The target is a response regulator from Brevibacillus, possibly just one domain of the protein. Its site is a mostly helical surface that mixes hydrophobic side chains with polar ones.

Target sequence: MVKAILIDDERLALLHLKNMLEQVNLDVEVIGTFTDPLAAMHAVIEQKPDVVFADIYMPGIDGLEMGRQLKATAPEIEIVFVTGDERFVMDAFELQAFDYMMKPLGLGRLQKTMARLKKKAGPGEPNDSTATNSDCKSIHRAL

Starting binder, a nanobody numbered sequentially along its chain: EVQLVESGGGLVQAGGSLRLSCVASGIISDNDWMAWYRQPPGNERDWVATILKSATGYADSVKGRFTVSRDNAKNTLYLQMNSLEPEDTATYYCWDYNRKIWGQGTLVTVSS

Backbone model:
Amino acid sequence: MVKAILIDDERLALLHLKNMLEQVNLDVEVIGTFTDPLAAMHAVIEQKPDVVFADIYMPGIDGLEMGRQLKATAPEIEIVFVTGDERFVMDAFELQAFDYMMKPLGLGRLQKTMARLKKKAGPGEPNDSTATNSDCKSIHRAL
Amino acid sequence: EVQLVESGGGLVQAGGSLRLSCVASGIISDNDWMAWYRQPPGNERDWVATILKSATGYADSVKGRFTVSRDNAKNTLYLQMNSLEPEDTATYYCWDYNRKIWGQGTLVTVSS
């Protein structure tokens, strides 16, 4: 089960993304939704989700800076950007974001991202040669 | 090694105000992700407020009453506490997420 925190200053965007994640990928648990980036960052450090979905444009601190700080502090947590602006793809790549998705989200695009996350988040089989396994169906790959 | 030293705690009556300071022995900047936590007597340490660049975040219990700020020229993080309540009685700690260091704490006692 992939644990996710969603961050977007627009409440309707959070609801939409949550509904898509729960509908498209049954192996996702949304453990929190946040409109306040700093409260979200605190929650991420405390709850240690597998993935953070974040918009880039938010008041006070943009999602790229939030991503840099989270990666510097807790590098095991994956970051997926969901944004209406394509100009930041290289910045997301440089901070080693897991994915960068354009709004409006397509179900197929989201499902591909979730399949990759599921392989990474499912720890391999007890490591007898990097065997797979996990909370659901485990196929485990390094990036 | 950077150290964090809190000050400004003391006894204050309910409804009063207090400003806490956290002085860093090294240089801090807008890129430093810092927070205030508090530990009420006999309880666990709770998050109070966070600052990174110009963005701030607050626990629901202090929103609207407390303000976190930073003066980089003085290497100091502040917590302005207004409309204090007895439930705000705690030892207040400064935390640096990037360096993973705590200050020693400063005691705030709010009396009726």

At the start, the binder's W33 (CDR1), L52 (CDR2) and Y97 (CDR3) lie on a patch that includes the target's M41, I45, I61 and Q69. Framework residues Y37 and W47 rest on the target's H42.

Nothing here is measured in a lab: every structure and outcome is a computed prediction. Each mutant is built from, and compared with, the template, meaning the best design so far.

## Mutant 1

Q: Does I51V make this a better binder?

A: No, it is predicted to be no different, so the template stays. In CDR2, I51 only grazes the target's L38, and valine has no steady contact, so the missing methyl group probably matters little. The binder's K100 gains contact with the target's T73.

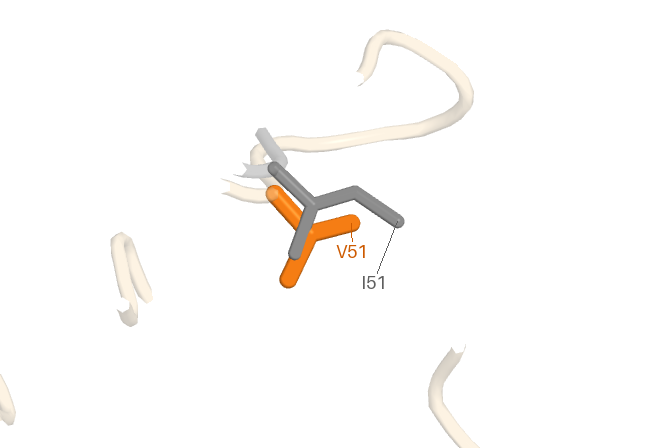
I51V, with no target residue close enough to draw; close-ups show old side chains in gray, new ones in orange and target residues in blue. Throughout, dashed lines are the polar contacts of just the one model drawn; some don't hold up in repeat predictions, and the text doesn't count them.

## Mutant 2

Q: Would N31D with D32S and K53G outcompete the template?

A: No, it is predicted to lose badly. In the template, N31's backbone hydrogen-bonds to the target's Q69, D32 has no steady contact, and K53 touches the target's E65. The mutant has no reliable placement, and no single edit can be blamed.

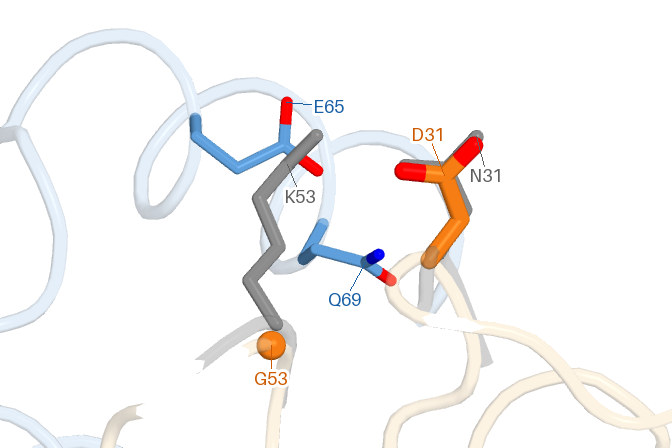
N31D and K53G with the target's E65 and Q69.

## Mutant 3

Q: Is L52A stronger, weaker or unchanged?

A: Stronger, by prediction, and it becomes the template. Leucine touches the target's M41, I61 and Q69, while alanine keeps only I61. The binder's W33 trades the target's I45 and L70 for L38, I61 and a hydrogen bond to E65, and N31 loses its backbone bond. The smaller side chain may give the tryptophan room to settle.

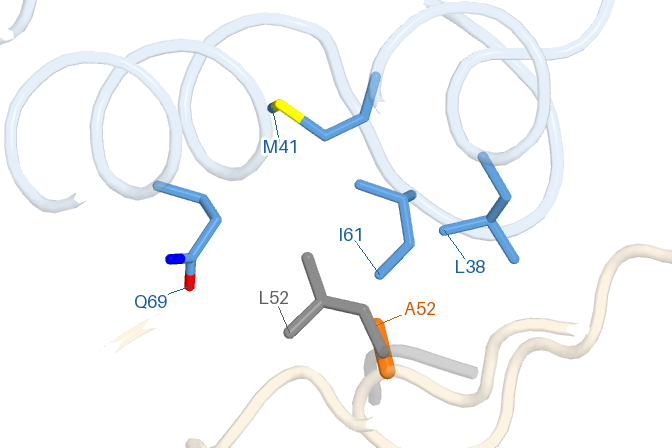
L52A with the target's L38, M41, I61 and Q69.

## Mutant 4

Q: Should I worry about A55D with Y97N and N98K?

A: Yes, binding is predicted to worsen sharply, with no convincing pose. A55 touches the target's G60 and I61, Y97 its M41 and T73, and N98 hydrogen-bonds to its Q69. Polar replacements may suit the hydrophobic contacts poorly, but the edits can't be separated.

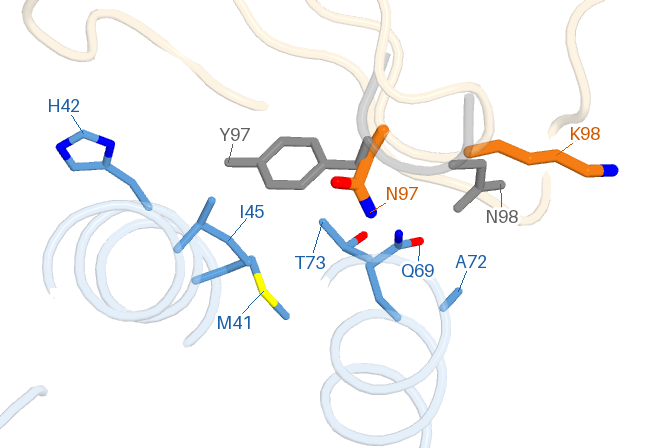
Y97N and N98K, overlaid on the template's pose, with the target's M41, Q69 and T73.

## Mutant 5

Q: Do W33R, A52D and Y97I improve the binder?

A: No, they are predicted to make it far worse, leaving its position uncertain. W33 and A52 cover hydrophobic surface, including the target's I61, where burying charges is probably costly. Y97's ring, which lies on the target's M41, goes too.

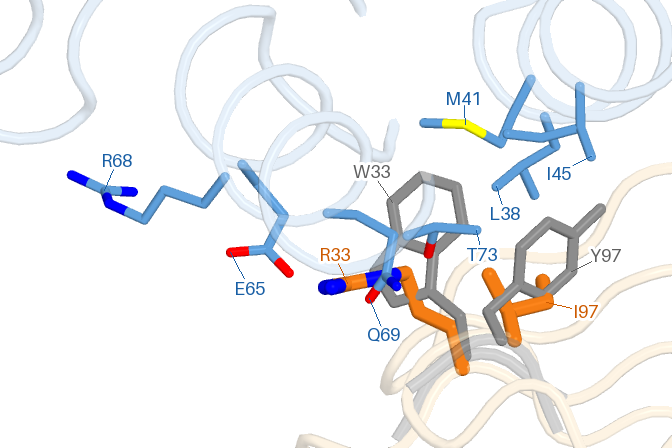
W33R and Y97I, overlaid on the template's pose, with the target's L38, M41, E65 and Q69.

## Mutant 6

Q: Would N31D with T50P and N98K beat the template?

A: No, it is expected to lose heavily, and no clear pose emerges. N31 now only brushes the target's Q69, T50 touches its L38, and N98 bonds to its Q69. Proline could distort the binder's strand, but the cause isn't isolated.

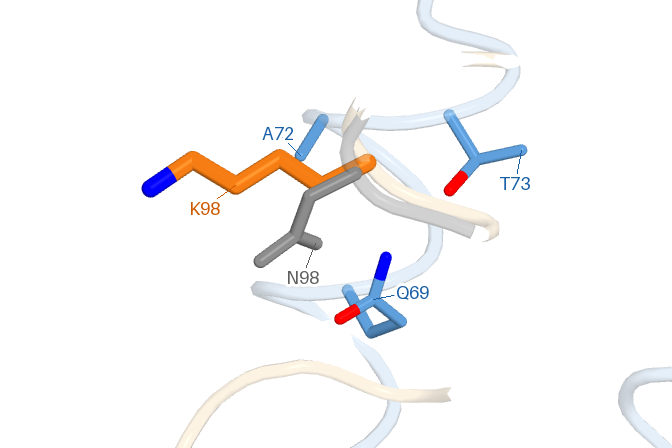
N98K, overlaid on the template's pose, with the target's Q69, A72 and T73.

## Mutant 7

Q: Where does N31D alone belong: stronger, weaker or unchanged?

A: Much weaker, by prediction, with no dependable pose. The edit swaps an amide for a negative charge in CDR1, but N31's marginal contact with the target's Q69 doesn't explain such a drop.

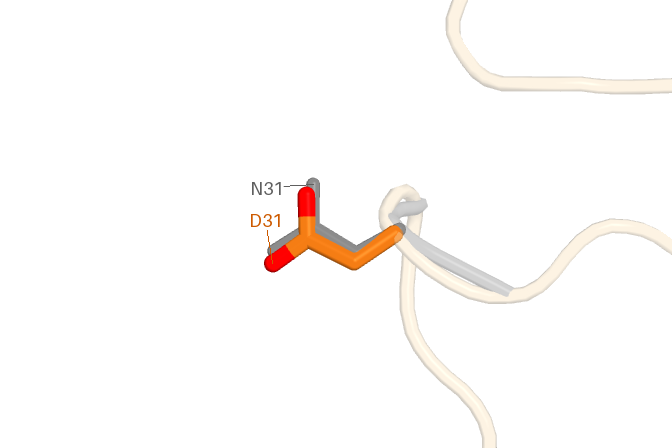
N31D, overlaid on the template's pose, with no target residue close enough to draw.

## Mutant 8

Q: Might A52Y hurt binding?

A: Yes, binding is predicted to worsen, and the pose becomes uncertain. Alanine sits against the target's I61. Since leucine also fares worse than alanine here, space is probably too tight for a ring.

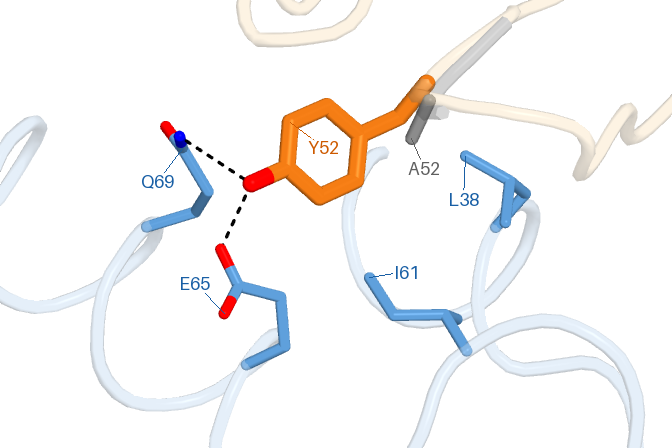
A52Y with the target's L38, I61, E65 and Q69.

## Mutant 9

Q: Does K100Y make a better binder?

A: No, a far worse one is predicted, without a credible pose. In CDR3, K100 lies against the target's T73 and hydrogen-bonds to its backbone. A rigid ring probably can't reproduce the reach of lysine's flexible chain and amine.

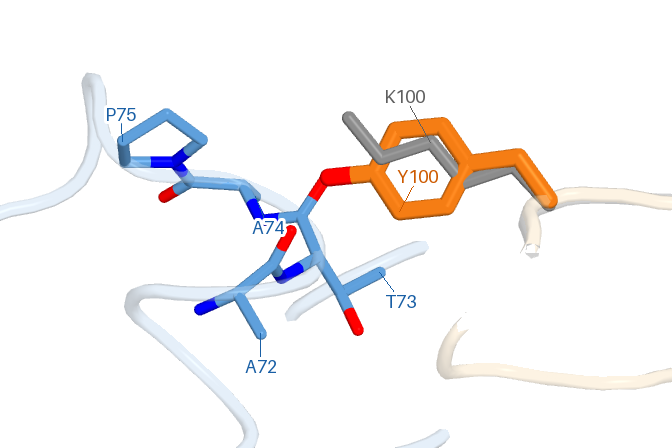
K100Y, overlaid on the template's pose, with the target's A72, T73, A74 and P75.

## Mutant 10

Q: Would A55S with T56D and Y97M outcompete the template?

A: No, it is predicted to lose. S55 keeps the target's G60 but drops I61, and position 56 still only skims its L38. M97 touches the target's M41, I45 and Q69 but lacks tyrosine's backbone bond to T73.

Elsewhere, the binder's T50 and A52 lose their hydrophobic contacts and K53 its salt bridge to the target's E65. New contacts, from S54 to the target's E65 and W95 to its I45, apparently don't compensate.

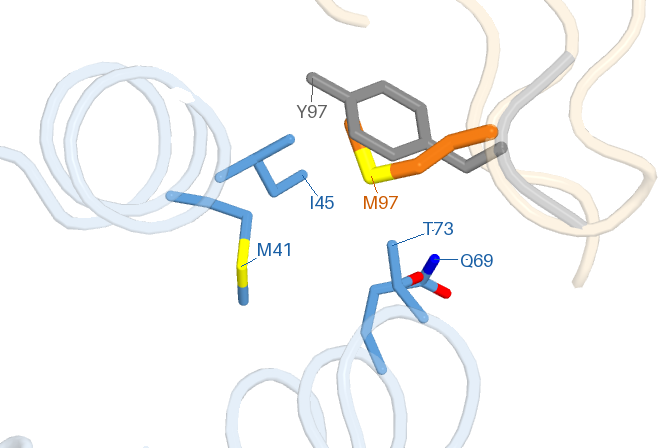
Y97M, with the old binder overlaid on the new pose, and the target's M41, I45, Q69 and T73.

## Mutant 11

Q: Is W33F stronger, weaker or the same?

A: Far weaker, by prediction, with no trustworthy pose. W33 spans the target's L38, M41, I61, M66 and Q69 and hydrogen-bonds to E65. Phenylalanine is smaller and lacks the ring NH, so being aromatic seems insufficient.

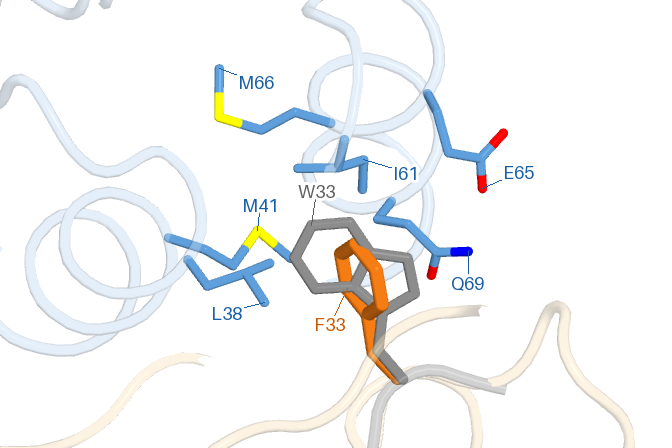
W33F with the target's L38, M41, I61, E65, M66 and Q69.

## Mutant 12

Q: Is N98T cause for concern?

A: No, it is predicted to enhance binding, and it becomes the template. Both residues hydrogen-bond to the target's Q69, so the contacts don't explain the gain. Threonine's branched side chain might steady CDR3.

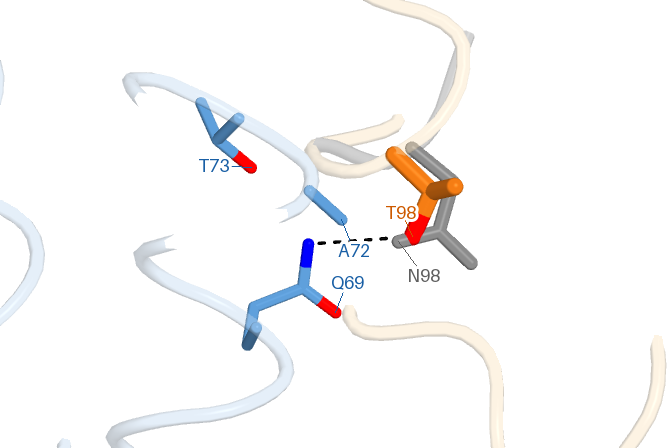
N98T with the target's Q69, A72 and T73.

## Mutant 13

Q: Does W33N improve the binder?

A: No, it is predicted to be far worse, with no settled pose. A small amide probably can't cover the target's L38, M41, I61 and M66. In this template W33 shows no hydrogen bond to the target's E65, which suggests that its breadth matters more.

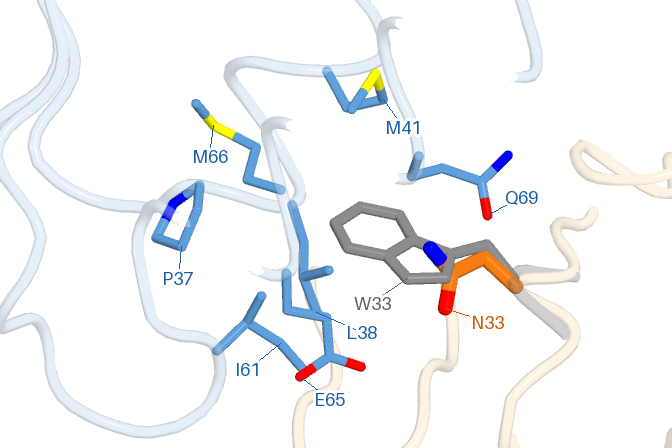
W33N, overlaid on the template's pose, with the target's L38, M41, I61 and M66.

## Mutant 14

Q: Would T50N with G57K and Y97R beat the template?

A: No, a heavy loss is predicted, and the pose is unresolved. T50 touches the target's L38, G57 grazes its D36 and L38, and Y97 covers its M41, I45 and Q69. Polar groups may sit badly on this partly oily surface, though no edit is isolated.

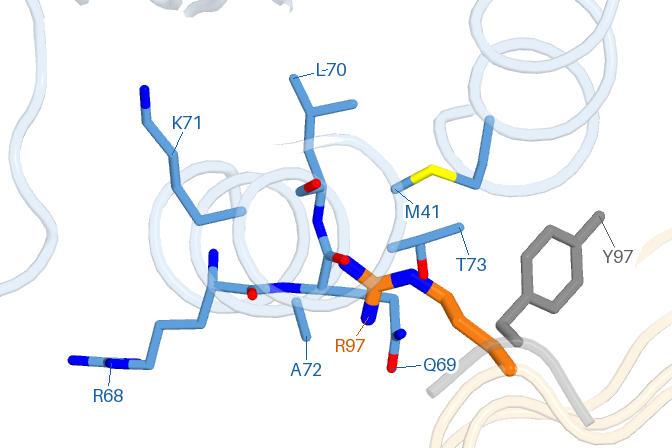
Y97R, overlaid on the template's pose, with the target's M41, Q69 and T73.

## Mutant 15

Q: Does Y97L count as stronger, weaker or unchanged?

A: Weaker, by prediction. Tyrosine presses on the target's M41, I45 and Q69 and bonds through its own backbone to T73, whereas leucine hardly reaches any of them. The binder's K100 shifts its bond from the target's T73 backbone to A72's. Hydrophobicity alone seems not to replace the ring.

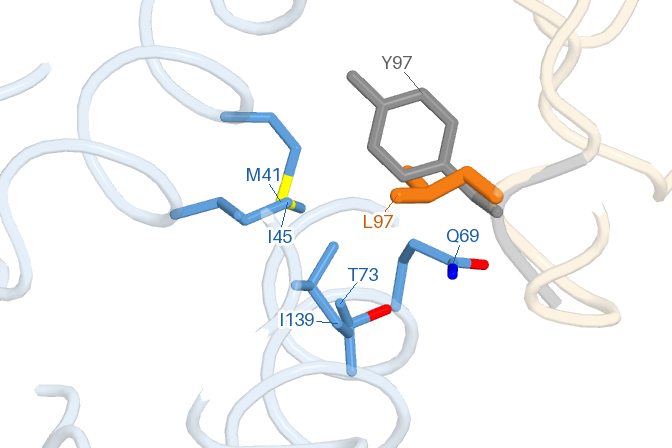
Y97L, with the old binder overlaid on the new pose, and the target's M41, I45, Q69 and T73.

## Mutant 16

Q: Should I worry about N31D with S54R and G57S?

A: No, binding is predicted to improve, and all three edits join the template. Position 31 still just brushes the target's Q69, and position 54 still has no steady contact. Unlike glycine, S57 hydrogen-bonds to the target's D36 and rests on L38.

The binder's A52 and A55 gain the target's L38 as W47 loses it, and W33 trades the target's E65 for P37. Serine's hydroxyl is a plausible contributor, but it isn't tested alone. N31D, so damaging by itself in mutant 7, evidently depends on context.

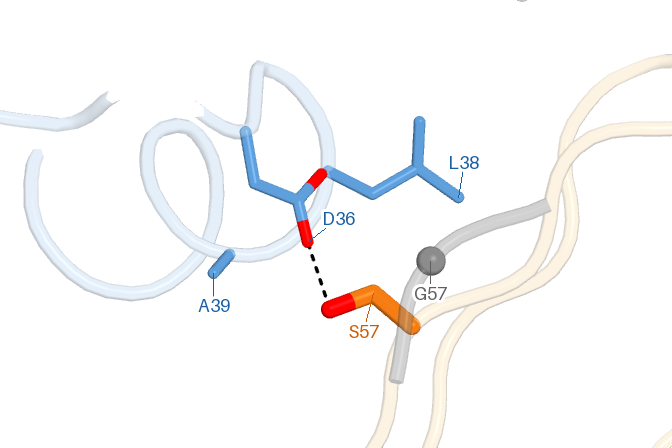
G57S with the target's D36, L38 and A39.

## Mutant 17

Q: Do W33M, T50I and Y97S make a better binder?

A: No, a far worse one is predicted, with no firm pose. The mutant alters T50's contact with the target's L38 and removes both rings from its M41. That fits the single-edit losses at 33 and 97, though the blame can't be divided.

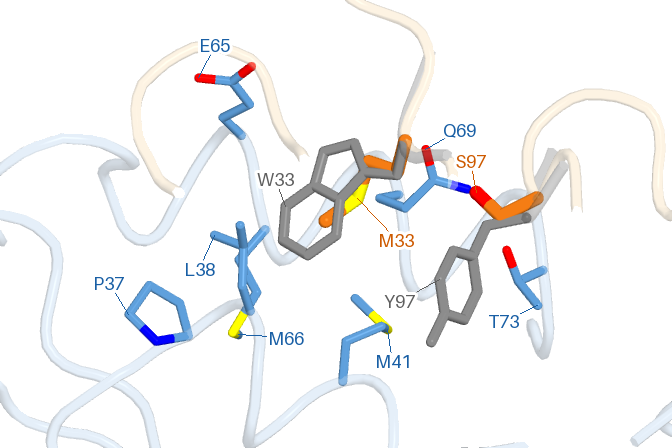
W33M and Y97S, overlaid on the template's pose, with the target's L38, M41, M66 and Q69.

## What this target wants

The best design is mutant 16, carrying N31D, L52A, S54R, G57S and N98T. It is predicted to bind far better than the start, with moderate confidence in its interface.

Final sequence: EVQLVESGGGLVQAGGSLRLSCVASGIISDDDWMAWYRQPPGNERDWVATIAKRATSYADSVKGRFTVSRDNAKNTLYLQMNSLEPEDTATYYCWDYTRKIWGQGTLVTVSS

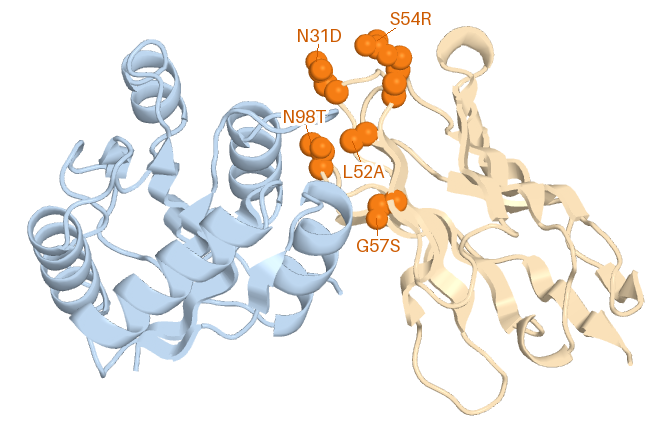
The final complex, with the target in pale blue, the binder in pale orange and side chains that differ from the start as orange spheres.

The predictions favor two large rings on the binder: tryptophan at 33 over the target's L38, M41, I61 and M66, and tyrosine at 97 over its M41, I45 and Q69. They prefer a small alanine at 52, threonine at 98 bonding to the target's Q69, and lysine at 100 reaching its T73 backbone.

Support in the final model comes from S57 bonding to the target's D36, K53 pairing with its E65, T50 and A55 on its L38, and Y37 and W47 on its H42. None of these is tested singly.

The predictions argue against shrinking either ring, adding bulk at 52 or putting tyrosine at 100. Charges aimed at the hydrophobic patch also look unfavorable, though that evidence comes only from combined edits.